The target is a two-component system response regulator from Sphingomonadaceae, possibly a single domain of it.

Target sequence: MRRGGTVTTAKSIAIVDDDRLIRSSAASLMRSFGIAASTFESAEAFLAADAKEFACIISDVQMGGMSGLDLQDELNRRRISTPLILITAYPTDRLKDRALAGGARYFLEKPWSVDDLLVCLEEIMGPLS

Starting minibinder: MNYRIKERRLPRNAVFAYIEDDDGDTYFLYAADEDEAISPADKERLRRRQVSLYLEAKARRQQ

The predicted pose of the binder on its target:
Amino acid sequence: MRRGGTVTTAKSIAIVDDDRLIRSSAASLMRSFGIAASTFESAEAFLAADAKEFACIISDVQMGGMSGLDLQDELNRRRISTPLILITAYPTDRLKDRALAGGARYFLEKPWSVDDLLVCLEEIMGPLS
Amino acid sequence: MNYRIKERRLPRNAVFAYIEDDDGDTYFLYAADEDEAISPADKERLRRRQVSLYLEAKARRQQ
């Protein structure tokens, strides 16, 4: 028992969504996978924190105030390369093309597949076990 | 279009609910744990919302 080298990441993920129930529910799910999560009710609130402290940002696209695409643009302007996953209930090809062209690591539809999200997170953060 | 709603209990009073469809895929509905409890009313709100989004997504993919 034991060993091996354990890669322990100190970084958490950030969850940005203006629906309180979705934020808390997603954070609970991440904790069940052993992933620490910080939640933010808006893109503005997230930008007030230090984005580089997170391993990944999971953001809704449609939010009051700044959208997830506005958040993406601001991260690019600040030259912050933290991986971004954009999630939307209303996907269109135009929206997906804009998200990916802007550098989003993944673009997912709501409700997201649990397995797909875990695969995305493993590709970004390494094995989650 | 057939699907089932399932809820799984996890250690320390955590719960995880999801849609399982005929293709075997699972889609997130809600989760809760000791740090973030969820009331029965909030479970129902999330269930209705997430199922509605699931049905809309399936309809788009079939067109």

Every structure and binding effect here is a computed estimate that experiments would have to confirm.

## Candidate 1: F28K

We begin with F28K, on the binder's third strand. F28 rests against the target's S25, A26, L29 and W112, and shares a backbone hydrogen bond with W112. For this binder, the change is predicted to hinder binding severely.

The lysine variant cannot be placed on the target with any certainty. Presumably a flexible, charged side chain is a poor substitute for a ring in this largely nonpolar spot. The starting sequence remains our working design.

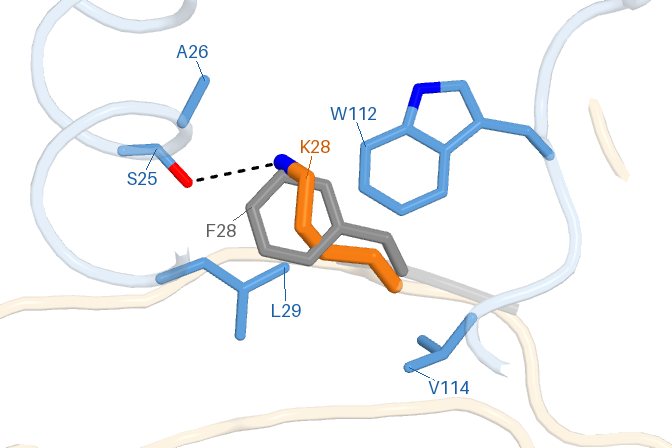
F28K beside the target's S25, A26, L29, W112 and V114, with the old side chain gray, the new one orange and target residues blue. These views use one predicted model apiece and draw its polar contacts as dashes; the discussion ignores those that don't recur across predictions.

## Candidate 2: E36T and R60V

The binder's loop residue E36 touches the target's S24, while R60, on the binder's helix, meets the target's P91 and forms a salt bridge with E109. With E36T and R60V, the complex is likely looser than with the working design.

T36 hydrogen-bonds to the target's S28, but V60 finds no lasting partner. The binder's D33, D35 and D42 also lose polar links to the target's S28, R31 and R20, respectively. Either change could be responsible, and neither is kept.

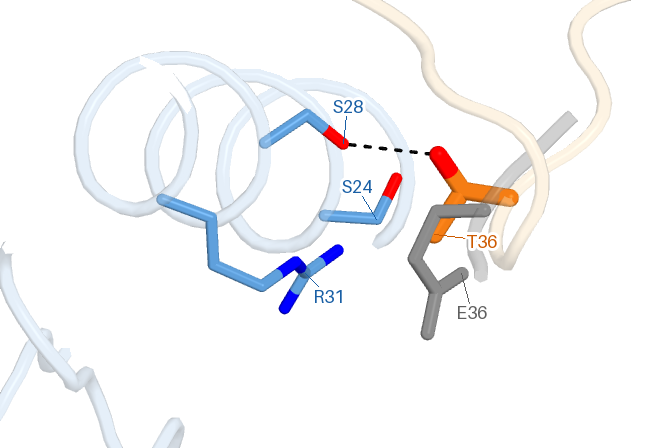
E36T near the target's S24, S28 and R31.

## Candidate 3: F28Y and Y54F

F28Y adds a hydroxyl to the binder ring beside the target's L29 and W112. Y54F removes one from a helix residue lying against the target's P111. The computed verdict on this pair is detrimental.

F54 still meets P111. Y28 hydrogen-bonds to the target's S25 and A26, and the binder's I38 reaches S25. These extra contacts do not explain the decline, and we cannot yet separate the changes. We drop both.

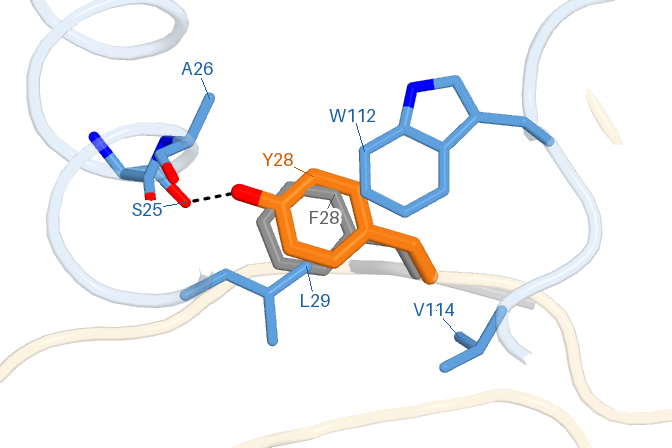
F28Y among the target's S25, A26, L29, W112 and V114.

## Candidate 4: E56Y

E56Y alters a position on the binder's helix that only grazes the target's Y90. For this binder, it is predicted to be binding-neutral.

The new tyrosine settles against Y90, while the binder's L53 loses touch with the target's A89. The gain and loss may cancel, and E56 stays.

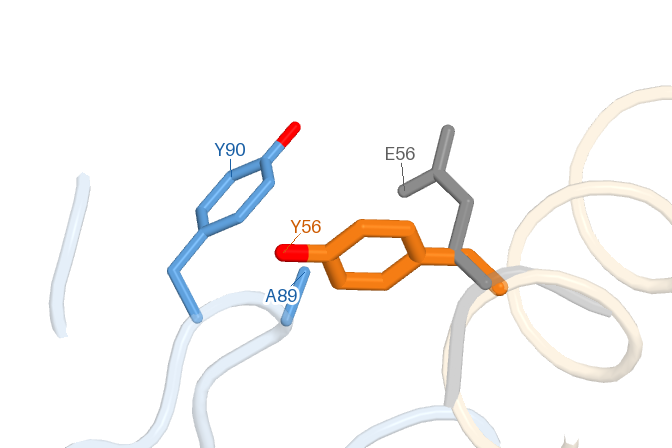
E56Y near the target's A89 and Y90.

## Candidate 5: L10M

On the binder's first strand, L10 just brushes the target's S32. With L10M, the complex is likely no different in strength from the working design's.

Methionine makes the same faint contact, so this looks like a swap of similar side chains at the rim. We keep leucine.

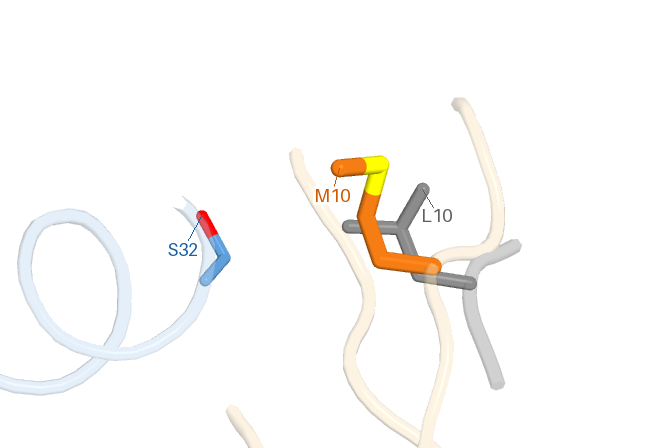
L10M beside the target's S32.

## Candidate 6: E36T

Now E36T comes alone, replacing the binder glutamate that touches the target's S24. The computed verdict is inconsequential.

Threonine keeps that contact and hydrogen-bonds to the target's S28, while the binder's D33 loses its bond to S28 and D35 its salt bridge with the target's R31. We leave this apparently even trade behind. It does suggest that candidate 2 suffered from R60V, alone or in combination.

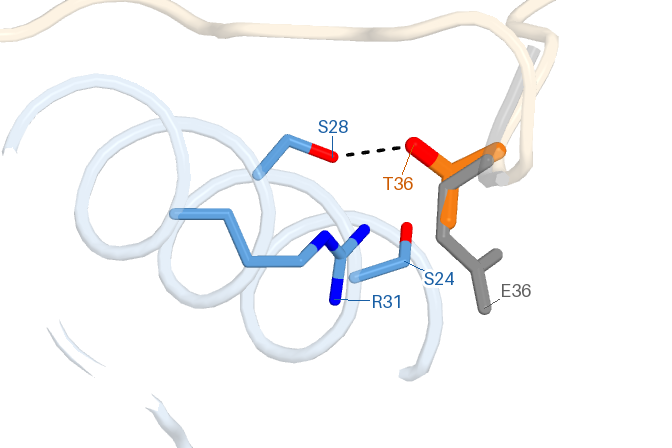
E36T with the target's S24, S28 and R31.

## Candidate 7: Y27E and R61H

The binder's Y27, on the third strand, lies against the target's P111 and S113, and its helix residue R61 pairs with the target's E109. For this binder, Y27E with R61H is predicted to hinder binding.

E27 retains only P111, and H61 holds nothing consistently. The binder's F28 gains the target's V114, but the backbone bond from binder T26 to V114 disappears, as do the binder's D35 and Y54 contacts. Poorer strand pairing and lost charge pairing are both plausible causes. Neither change stays.

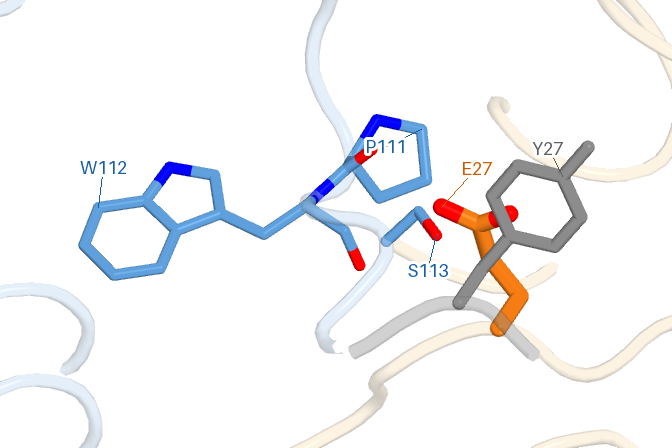
Y27E near the target's P111, W112 and S113.

## Candidate 8: L10R

L10R puts a positive charge where the binder's leucine skims the target's S32. The resulting complex is likely about as tight as the working design's.

Arginine, too, hardly reaches S32. Position 10 seems peripheral enough to tolerate quite different chemistry, and we carry on with leucine.

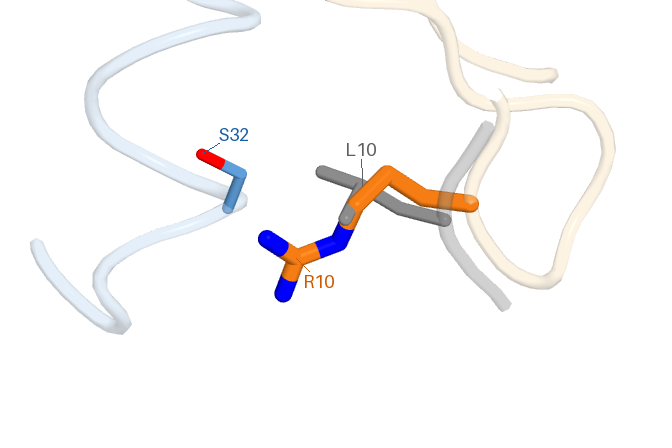
L10R beside the target's S32.

## Candidate 9: D42S and R60Q

These changes remove charges near opposite ends of the binder's helix. D42 pairs with the target's R20 and touches L21, while R60 engages the target's P91 and E109. The computed verdict on D42S with R60Q is detrimental.

S42 keeps L21 but loses the salt bridge, and Q60 has no stable partner. Both replacements of R60 have now accompanied a decline, which hints that its reach and charge matter, though neither was tested alone. We discard the pair.

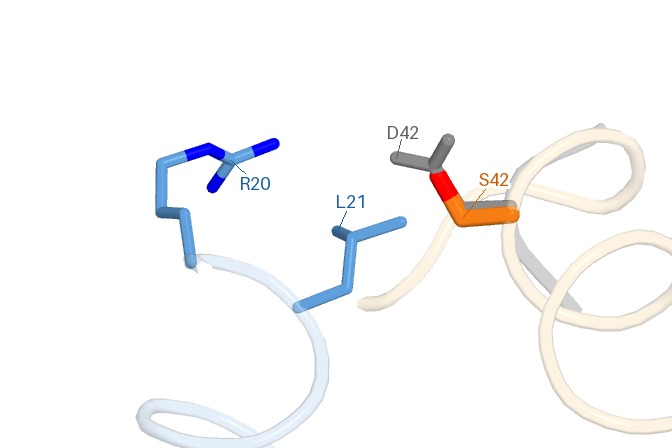
D42S near the target's R20 and L21.

## Candidate 10: Q50F

Midway along the binder's helix, Q50 makes only glancing contact with the target's I22 and P111. For this binder, Q50F is predicted to help binding.

The ring nestles against the target's I22, K110 and P111, probably covering nonpolar surface that glutamine left underused. The gain comes even though the binder's D33 loses its hydrogen bond to the target's S28, D42 its salt bridge to R20, and L46 its contact with I22. Q50F enters the working design.

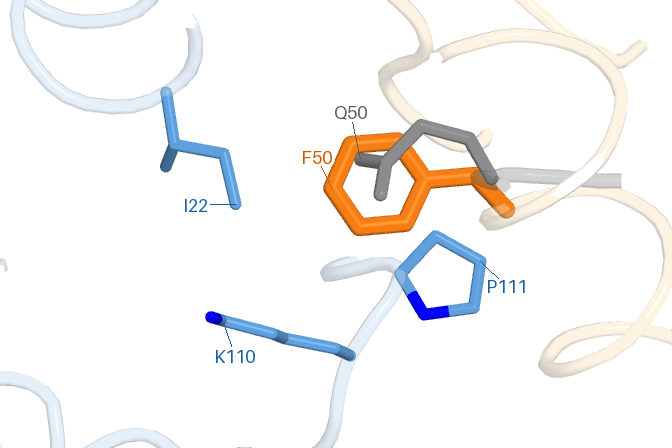
Q50F among the target's I22, K110 and P111.

## Candidate 11: F28W

F28W enlarges the binder ring that sits among the target's S25, A26, L29 and W112, at the residue whose backbone bonds to W112. This complex is likely looser than the working design's.

Tryptophan touches the same neighbors, but the backbone hydrogen bond is gone. The binder's Y27 now reaches the target's W112 and its D33 regains S28, evidently without compensating. The bulkier ring may push the paired backbones apart, so we keep F28.

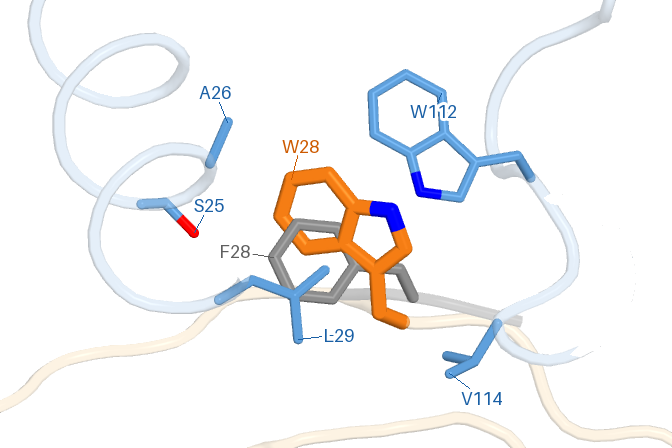
F28W among the target's S25, A26, L29, W112 and V114.

## Candidate 12: F16L and T26I

On the binder's second strand, F16 contacts the target's L29 and V114. On the third, T26 shares a backbone hydrogen bond with V114. The computed verdict on F16L with T26I is beneficial.

I26 preserves that bond and adds side-chain contact with V114, while L16 only brushes L29. The binder's L10 closes in on the target's S32, and its D33 bonds to S28 again. Isoleucine suits both a strand and a valine neighbor, but the credit belongs to the pair. Both join the working design.

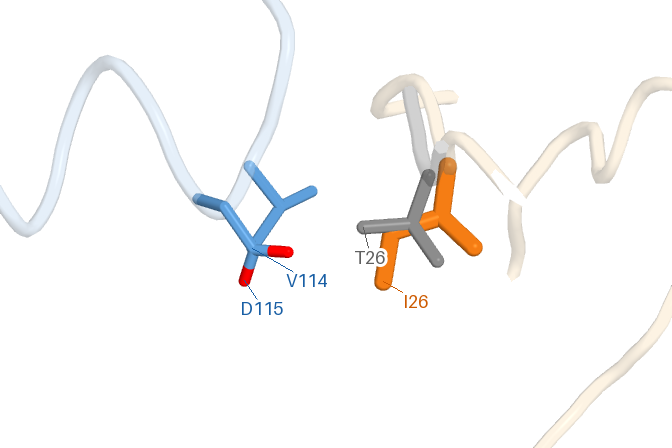
T26I beside the target's V114 and D115.

## Candidate 13: F28Y

F28Y now comes alone, at the binder position touching the target's S25, L29 and W112. For this binder, it is predicted to hinder binding.

Tyrosine keeps the backbone bond to W112 and again hydrogen-bonds to the target's S25 and A26, but the binder's F50 slips away from the target's I22. Accommodating the hydroxyl may cost more than its bonds repay. Phenylalanine stays, having outperformed charged, larger and more polar replacements in the predictions.

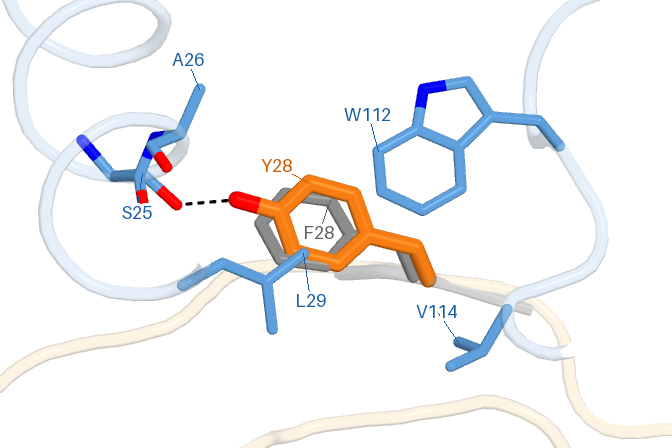
F28Y with the target's S25, A26, L29, W112 and V114.

## Candidate 14: Y27L

Y27L removes the binder ring lying against the target's P111 and S113. The complex is likely no tighter or looser than the working design's.

Leucine maintains both contacts, which glutamate did not, and the binder's F28 picks up the target's V114. Nonpolar bulk seems sufficient here, aromatic or otherwise. With nothing gained, Y27 remains.

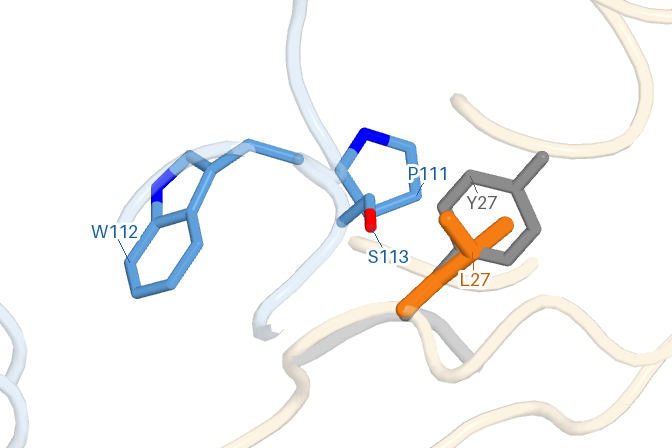
Y27L near the target's P111, W112 and S113.

## Candidate 15: L53E

The binder's helix residue L53 leans on the target's A89 and K110, and L53E makes it acidic. The computed verdict is strongly detrimental.

Glutamate still touches K110, but forms no salt bridge and loses A89. The binder's F50 also parts from the target's K110 and P111. The charge probably disrupts a shared nonpolar patch, so a nearby lysine is not reason enough to add an acid. We keep L53.

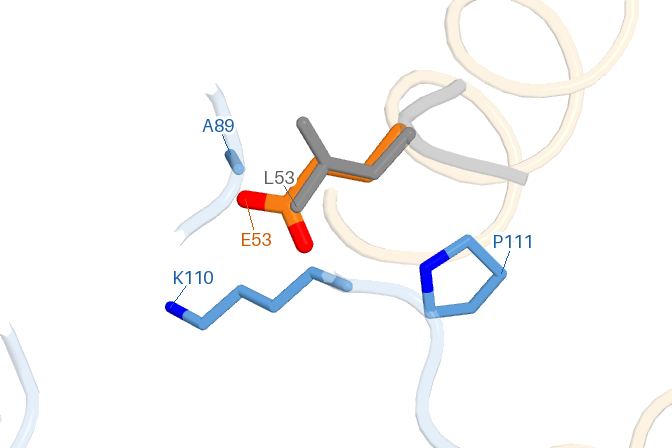
L53E near the target's A89, K110 and P111.

## Candidate 16: A32Q

At the end of the binder's third strand, A32 scarcely meets the target's S28. For this binder, A32Q is predicted to be binding-neutral.

The longer glutamine engages S28 no more closely, suggesting that this side chain has little to do at the interface. It is not carried forward.

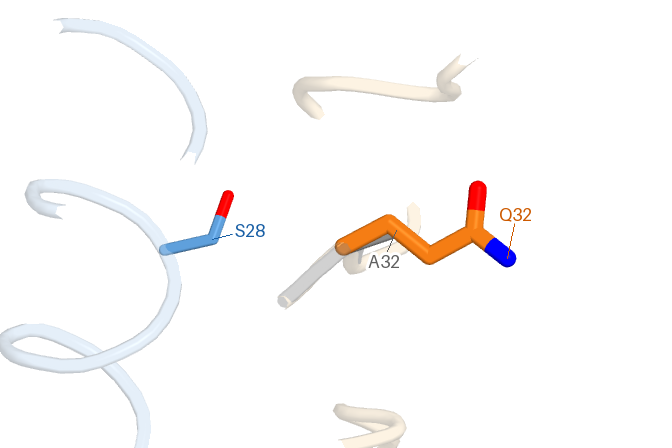
A32Q beside the target's S28.

## Candidate 17: E36W

E36W places a large aromatic group in the binder's loop, where glutamate touches the target's S24. This complex is likely tighter than the working design's.

Tryptophan spreads across the target's L21, S24 and S25, and the binder's D35 gains closer contact with the target's R31. Threonine made no difference to the earlier prediction, so the benefit probably comes from broad coverage of this helix face rather than from removing the charge. We add E36W to the working design.

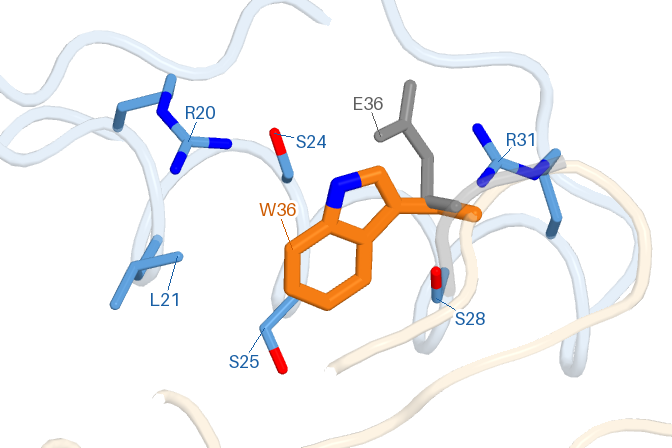
E36W near the target's R20, L21, S24, S25, S28 and R31.

## Candidate 18: P11E and I26M

The binder's P11, on the first strand, grazes the target's S32, while its I26 meets the target's V114 through both backbone and side chain. The computed verdict on P11E with I26M is inconsequential.

E11 stays marginal, M26 preserves both interactions with V114, and the binder's R49 gains a hydrogen bond to the target's Y90. Position 26 appears to accept another nonpolar side chain, but we adopt neither change.

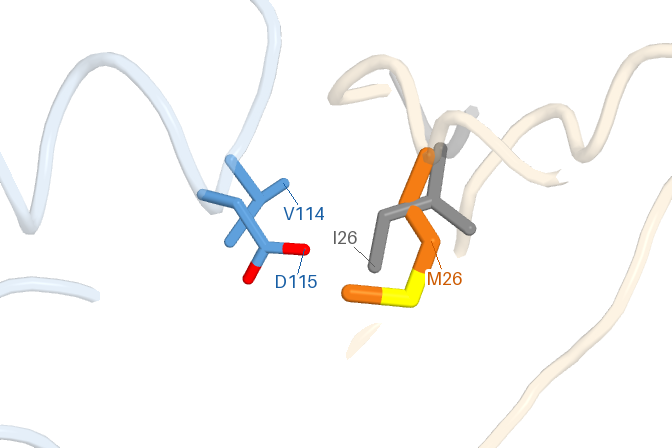
I26M beside the target's V114 and D115.

## Candidate 19: R12Q and F50V

The binder's loop residue R12 hydrogen-bonds to the backbone of the target's S32, and its F50 covers the target's I22, K110 and P111. For this binder, R12Q with F50V is predicted to hinder binding.

Q12 has no persistent contact, and V50 reaches only P111. The binder's L46 recovers the target's I22 and its F28 recovers A26, apparently to little avail. Valine is probably too small to replace the ring, though losing R12 may also contribute. Both changes are set aside.

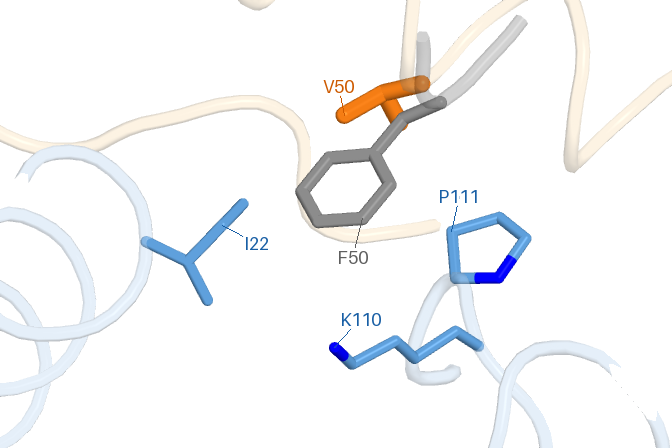
F50V among the target's I22, K110 and P111.

## What this target wants

The best design is candidate 17, which carries F16L, T26I, E36W and Q50F. It is predicted to bind far better than the start, with a confidently modelled interface.

Final sequence: MNYRIKERRLPRNAVLAYIEDDDGDIYFLYAADEDWAISPADKERLRRRFVSLYLEAKARRQQ

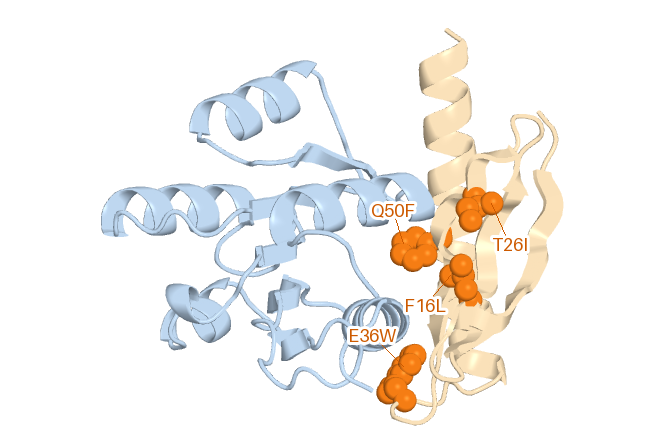
The final complex, with the target pale blue, the binder pale orange and side chains that differ from the start as orange spheres.

The predictions favor a binder strand that pairs with the target's backbone at W112 and V114. Phenylalanine at binder position 28 anchors it against the target's S25, L29 and W112. Beside it, position 27 accepts tyrosine or leucine, and position 26 takes isoleucine or methionine against the target's V114. Binder L16, introduced together with I26, also reaches V114 in the final model.

They also favor broad nonpolar coverage: phenylalanine at binder position 50 over the target's I22, K110 and P111, leucine at 53 against A89 and K110, and tryptophan at 36 across L21, S24 and S25.

Salt bridges border these patches, joining the binder's D33 and D35 to the target's R31, its R45 and R49 to D19, and its R60 and R61 to E109. The last two arginines look worth keeping, although the evidence comes from paired changes. Binder positions 10, 11, 32 and 56 seem tolerant of the substitutions tried.

Above all, the predictions argue against lysine at binder position 28 and glutamate at 53, and also against enlarging F28 or giving it a hydroxyl. On this surface, they reward well-fitted nonpolar side chains more reliably than extra hydrogen bonds.